Replacements in a minibinder against a cyanovirin-N domain protein from Aspergillus

The target was a cyanovirin-N domain-containing protein from Aspergillus, and the binder was a designed chain of 65 residues. Both the structures and the effects on binding described here were computed; nothing was measured.

Target sequence: MRRLLRLALAAVSLAGISIADNFTTTCNGYYLEDDHILHATCTAKNNVANQRQLDLNDCLANLDGQLALVGKGNAFATCIHGCGLCFLEGEKLTCSCRRSDMRSVTFNALDLDVIVMNQDGKLLCNL

Starting binder: NDSDELKEIFKILIKQVFKLMIKKIGGDEPPTINFVVELKEDDDDEDEMIDLIKKLVKILEELKQ

In its modelled pose, the starting design laid its first helix across target Leu85, Phe87 and Phe107, mainly through Phe10, Lys11, Ile14, Lys15 and Phe18. Its strand, residues 32 to 38, ran beside the target strand containing Val105, Phe107 and Ala109 and shared backbone hydrogen bonds with it. Between them, the loop residue Glu29 paired with target Lys92. The second helix touched the target more lightly, through Glu48 and Leu52. Replacements were tried in groups, each group on the best design so far, called the template.

The first variant carried p.Phe10Arg, p.Glu38Tyr and p.Asp45Asn. Phe10 had packed on target Leu85 and Phe107, Glu38 had only grazed Arg103 and Ser104, and Asp45 had no steady contact. These are replacements whose consequences for binding were predicted to be severe: binding worsened greatly, and the template stayed. The variant's pose was too uncertain to read new contacts. A charged arginine in place of an aromatic ring on a greasy patch may have contributed.

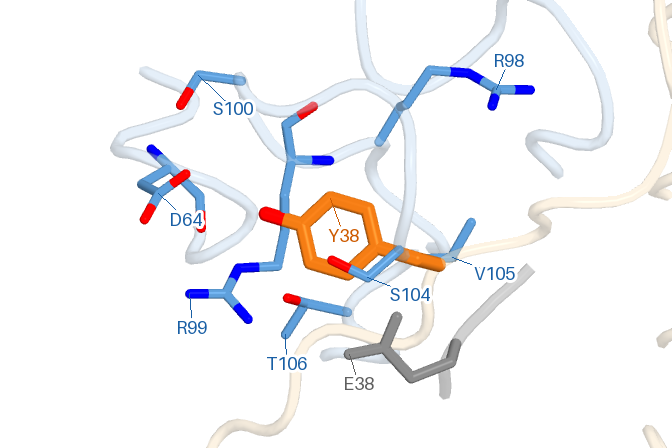
Close-up of p.Glu38Tyr laid onto the earlier design's pose, with the old side chain gray, the new one orange and target residues including Arg99, Ser104 and Val105 blue. These views use one predicted model apiece and draw its polar contacts as dashes; the description keeps to bonds found in a majority of the models.

The next variant combined p.Phe10Val, p.Ile14Met and p.Phe18Ile, all on the first helix. Phe18 had packed on target Thr94, Phe107, Asn108 and Ala109, and Ile14 on Phe87 and Phe107. In essence, the trio pushed predicted binding downward, and the template was kept. Val10 retained only Leu85 and Ile18 only Ala109, whereas Met14 added Thr94. The smaller side chains at 10 and 18 probably covered less of the target.

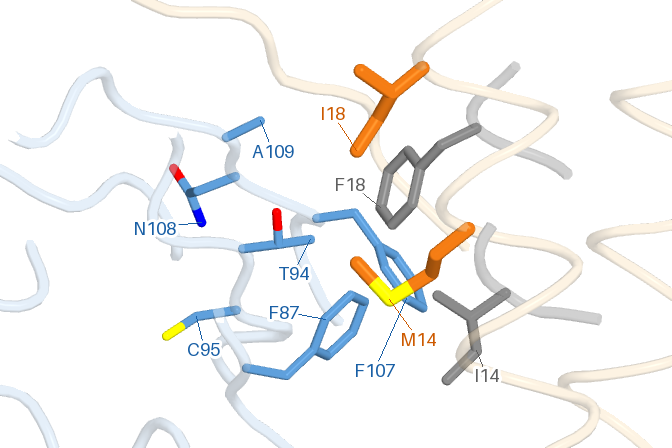
Close-up of p.Ile14Met and p.Phe18Ile, with target residues including Phe87, Thr94, Phe107 and Ala109.

Then came p.Lys11Arg, p.Phe18Tyr and p.Thr32Gln. Lys11 had packed on target Leu85 and Phe87, Phe18 had the contacts just described, and Thr32, at the start of the strand, had packed on Leu110. I would call this set a predicted winner for binding the target, and it became the template. Arg11 now hydrogen-bonded to the backbone of Cys83 and Gly84, Tyr18 to that of Phe107 and Ala109, and Gln32 to that of Leu67 and to Asn108. Added polar groups plausibly explain the gain, though the three shares cannot be separated.

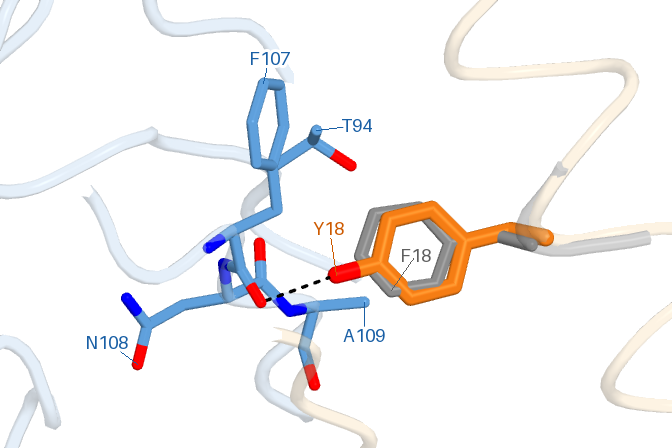
Close-up of p.Phe18Tyr, the old binder laid onto the new pose, with target Thr94, Phe107, Asn108 and Ala109.

On this new template, p.Gln32Leu was joined by p.Leu39Tyr and p.Leu63Lys. Leu39, just past the strand, packed on target Val105 and shared backbone hydrogen bonds with Arg103; Leu63 had no steady contact. After these replacements, the binder was predicted to bind far more loosely, so the template stood. No new contacts could be read with confidence. Leucine at 32 cannot replace the hydrogen bonds of the glutamine side chain, which may be part of the cause.

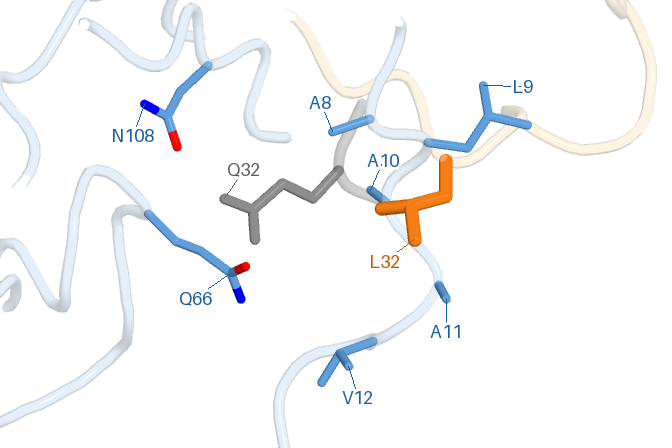
Close-up of p.Gln32Leu laid onto the earlier design's pose, with target residues including Gln66 and Asn108.

The following variant held p.Phe10His, p.Ile14Leu and p.Glu29Asn. In the template, Phe10 packed on target Leu85 and Phe107, Ile14 on Phe107, and Glu29 formed a salt bridge with Lys92. Per the model, the combination probably lowered affinity for the target by a large margin, and it was not carried forward. Leu14 gained Phe87 and Thr94, but His10 kept only Leu85, Asn29 merely brushed Glu91 and Lys92, and Tyr18 lost its hydrogen bonds. Neutral asparagine cannot form the salt bridge, a likely contribution to the loss.

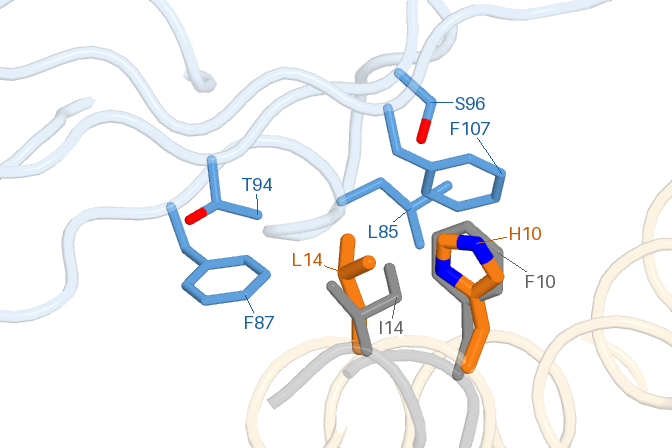
Close-up of p.Ile14Leu and p.Phe10His, with target residues including Leu85, Phe87, Thr94 and Phe107.

Next, p.Arg11Asp, p.Tyr18His and p.Val37Trp were introduced. Arg11 and Tyr18 supplied the side-chain hydrogen bonds described above, and Val37, in the strand, packed on target Phe107 while its backbone bonded to Val105. The predicted consequence for binding was again a marked worsening, and the template was unchanged. The modelled pose was not reliable enough to show what replaced those contacts. Reversing the charge at 11 and placing a bulky ring at 37 are both plausible causes.

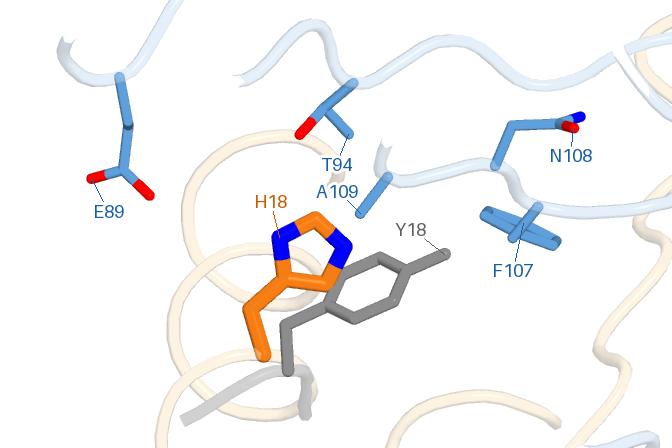
Close-up of p.Tyr18His laid onto the earlier design's pose, with target residues including Glu89, Thr94, Phe107 and Ala109.

Another variant paired p.Phe10Val with p.Tyr18Lys and p.Phe35Val. Phe35, in mid-strand, packed on target Phe107 and shared backbone hydrogen bonds with it. Together these pushed predicted binding sharply downward, and the template remained. The pose again could not be trusted in detail. All three replacements removed an aromatic ring, which probably weakened the packing around Phe107.

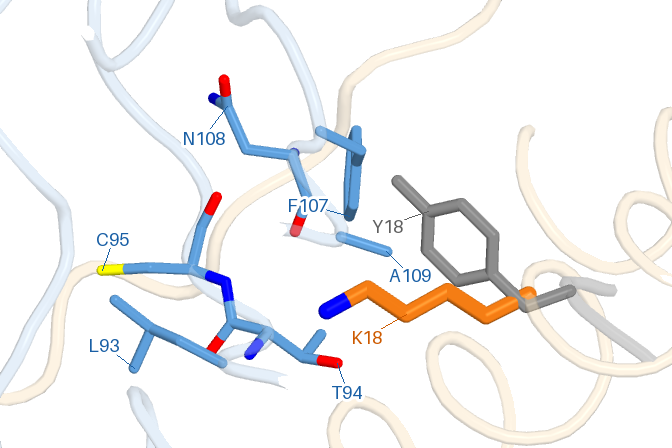
Close-up of p.Tyr18Lys laid onto the earlier design's pose, with target residues including Thr94, Phe107, Asn108 and Ala109.

The variant after it carried p.Glu29Met, p.Asn34Ser and p.Glu38Ile. Asn34, in the strand, packed on target Thr106 and Asn108 and hydrogen-bonded to Asn108; Glu38 still made only slight contact with Arg103 and Ser104. I would call this a predicted loser for binding the target, and the template held its place. Met29 packed on Lys92 and Ala109, Ser34 hydrogen-bonded to Gln66 instead, and Ile38 was as marginal as before. Methionine cannot offer Lys92 an opposite charge, while Arg11 also lost its hydrogen bonds.

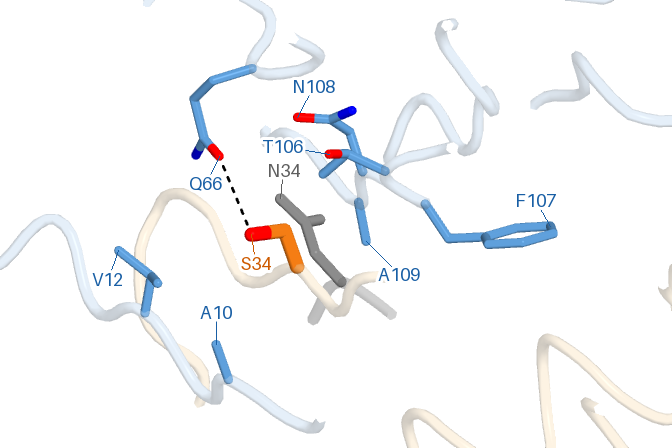
Close-up of p.Asn34Ser, with target residues including Gln66, Thr106 and Asn108.

There followed p.Lys7Thr, p.Tyr18Phe and p.Gln32Glu. Lys7, near the start of the first helix, packed on target Cys83 and Leu85. With these in place, the binder was predicted to bind more loosely, and the template was retained. Thr7 hydrogen-bonded to the Cys83 backbone, and Phe18 packed broadly on Thr94, Phe107, Asn108 and Ala109. However, Phe18 lacks the tyrosine hydroxyl and Glu32 kept only its packing on Leu110, so lost hydrogen bonds may account for the decline.

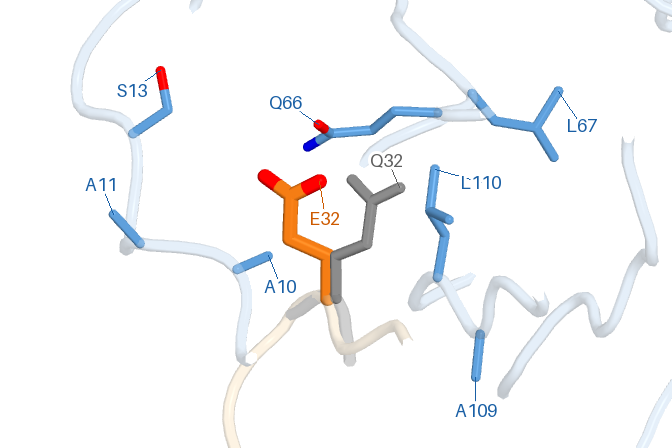
Close-up of p.Gln32Glu, with target residues including Gln66, Leu67, Ala109 and Leu110.

The next set was p.Phe10His, p.Asn34Ser and p.Val37Ile. Per the model, it probably lowered affinity for the target strongly, leaving the template as it was. His10 scarcely touched target Leu85, and Ser34 only skimmed its neighbours. Ile37 kept its backbone bonds to Val105 but packed there rather than on Phe107. The smaller, more polar histidine likely filled the greasy patch less well than phenylalanine.

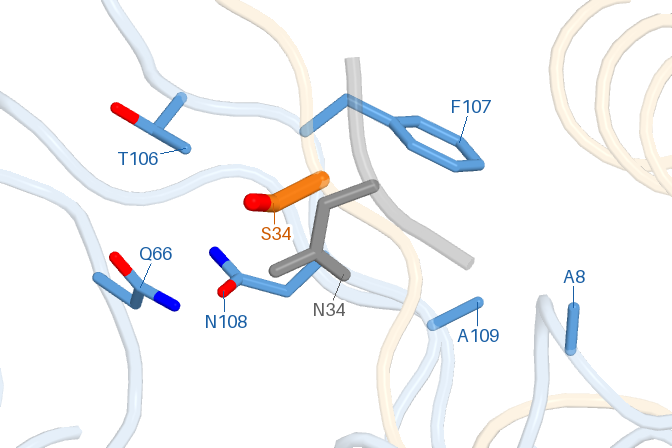
Close-up of p.Asn34Ser, with target residues including Gln66, Thr106, Phe107 and Asn108.

Then p.Gln32Arg, p.Leu39Met and p.Glu62Phe were tried; Glu62, on the second helix, had no steady target contact. The predicted effect on binding was a large worsening, and the template survived. Yet Arg32 and Met39 reproduced the contacts of the residues they replaced, and Phe62 made none that was steady. Arg11 lost its hydrogen bond to target Cys83, but the contacts do not convincingly explain so large a drop.

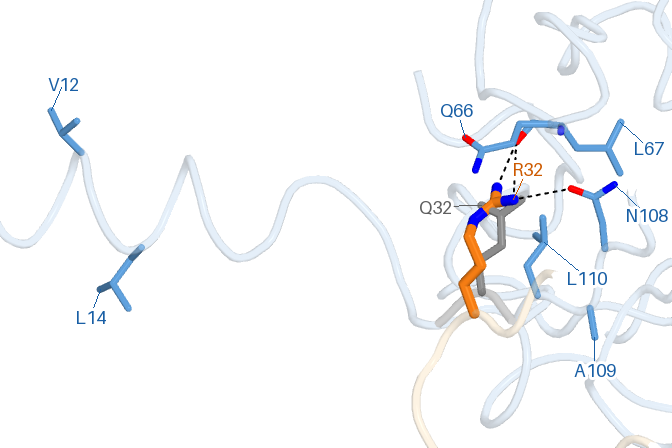
Close-up of p.Gln32Arg, with target residues including Gln66, Leu67, Asn108 and Leu110.

The following variant united p.Lys15Ile, p.Tyr18Ile and p.Ile33Val. Lys15 packed on target Phe87 and Glu89, while Ile33 shared backbone hydrogen bonds with Ala109. Predicted binding went steeply downward, and the template was kept. No dependable pose emerged. Isoleucine has neither the positive charge of Lys15 nor the hydroxyl of Tyr18, a possible reason for the loss.

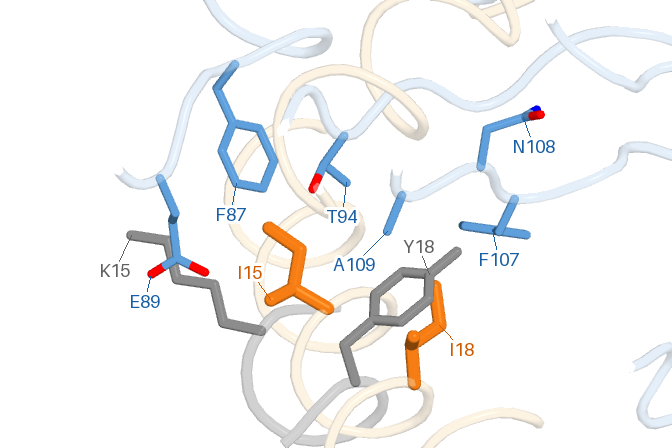
Close-up of p.Tyr18Ile and p.Lys15Ile laid onto the earlier design's pose, with target residues including Phe87, Glu89, Phe107 and Ala109.

Next came p.Phe10Tyr, p.Gln32Trp and p.Glu48Met. Glu48, on the second helix, formed a salt bridge with target Arg98. I would call the trio a clear loser in predicted binding, and the template did not change. Tyr10 gained a hydrogen bond to Ser96 but no longer packed on Phe107; Trp32 kept only Leu110, and Met48 packed on Ile80. Tryptophan could not reproduce the hydrogen bonds of Gln32, and methionine could not pair with Arg98.

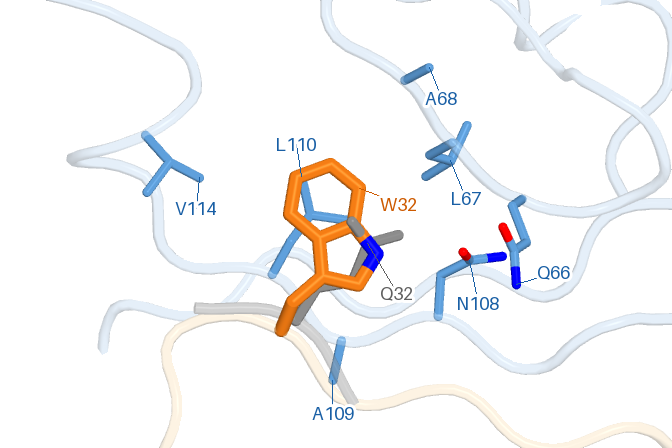
Close-up of p.Gln32Trp, with target residues including Leu67, Asn108, Leu110 and Val114.

Another group comprised p.Lys15Glu, p.Glu29His and p.Glu62Asp. After these replacements, the binder was expected to bind more loosely, so the template stayed. Glu15 still packed on target Phe87 and Glu89, His29 only brushed Lys92, and Asp62 remained without steady contact. The negative charge of Glu15 beside that of Glu89 was probably unfavorable.

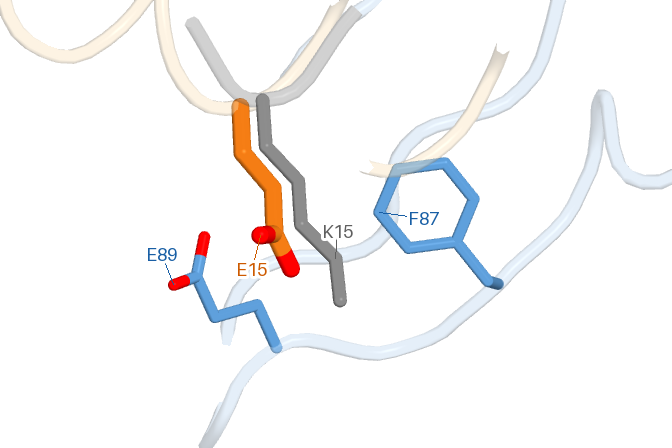
Close-up of p.Lys15Glu, with target Phe87 and Glu89.

The next variant brought p.Val36Ser, p.Leu52Met and p.Lys58Glu. Val36, in the strand, packed on target Arg99, Leu52, on the second helix, packed on Phe107, and Lys58 had no steady contact. Per the model, this set probably boosted affinity for the target, and it became the new template. Ser36 hydrogen-bonded to Thr106, Met52 reached Ile80 as well as Phe107, and Glu58 still touched nothing steadily. The polar serine may suit Thr106 better than valine, but no single replacement can claim the gain.

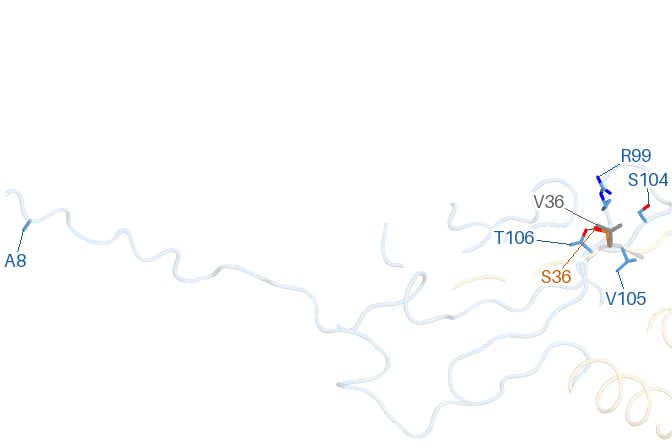
Close-up of p.Val36Ser, with target residues including Arg99, Val105 and Thr106.

On that template, p.Lys15Val, p.Val37Ile and p.Glu38Pro were introduced. Glu38 now packed on target Arg103 and formed a salt bridge with it. The predicted consequence was much worse binding, and the template was not replaced. Val15 still packed on Phe87 and Glu89, and Ile37 kept its backbone bonds to Val105 and its packing on Phe107. Pro38 barely met Arg103 and Ser104; without a charge, it could not keep the salt bridge.

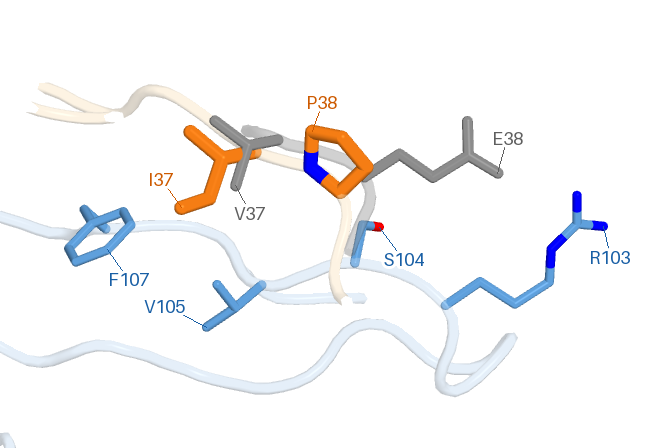
Close-up of p.Val37Ile and p.Glu38Pro, with target Arg103, Ser104, Val105 and Phe107.

The best design overall was therefore the template carrying p.Lys11Arg, p.Phe18Tyr, p.Thr32Gln, p.Val36Ser, p.Leu52Met and p.Lys58Glu. It was predicted to bind far better than the starting design, through a confidently modelled interface.

Final binder: NDSDELKEIFRILIKQVYKLMIKKIGGDEPPQINFSVELKEDDDDEDEMIDMIKKLVEILEELKQ

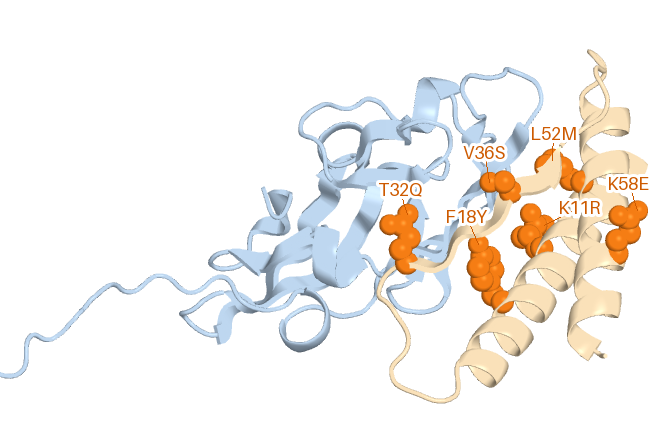
The whole final complex, with the target pale blue, the binder pale orange and the side chains that differ from the start shown as orange spheres.

Taken together, the predictions favor a binder whose first helix covers target Leu85, Phe87 and Phe107 with greasy side chains, above all Phe10; arginine, valine, histidine and tyrosine there all appeared in weaker variants. They favor side chains at the helix edge that can hydrogen-bond to the target backbone, namely Arg11 and Tyr18, and a positive Lys15 near Glu89. In the loop, Glu29 suits Lys92, and asparagine, methionine and histidine all came with losses. Along the strand, the predictions favor Gln32, Asn34 and Ser36 for polar contacts and Val37 and Phe35 for packing on Phe107. On the second helix, Glu48 can pair with Arg98, while Met52 packs on Ile80 and Phe107. What to avoid is like charge beside Glu89, lost charge pairs, and shrunken or polar side chains on the greasy patch. Because replacements always came in groups, each of these preferences remains tentative, and the case of Arg32 warns that preserved contacts alone do not guarantee good predicted binding.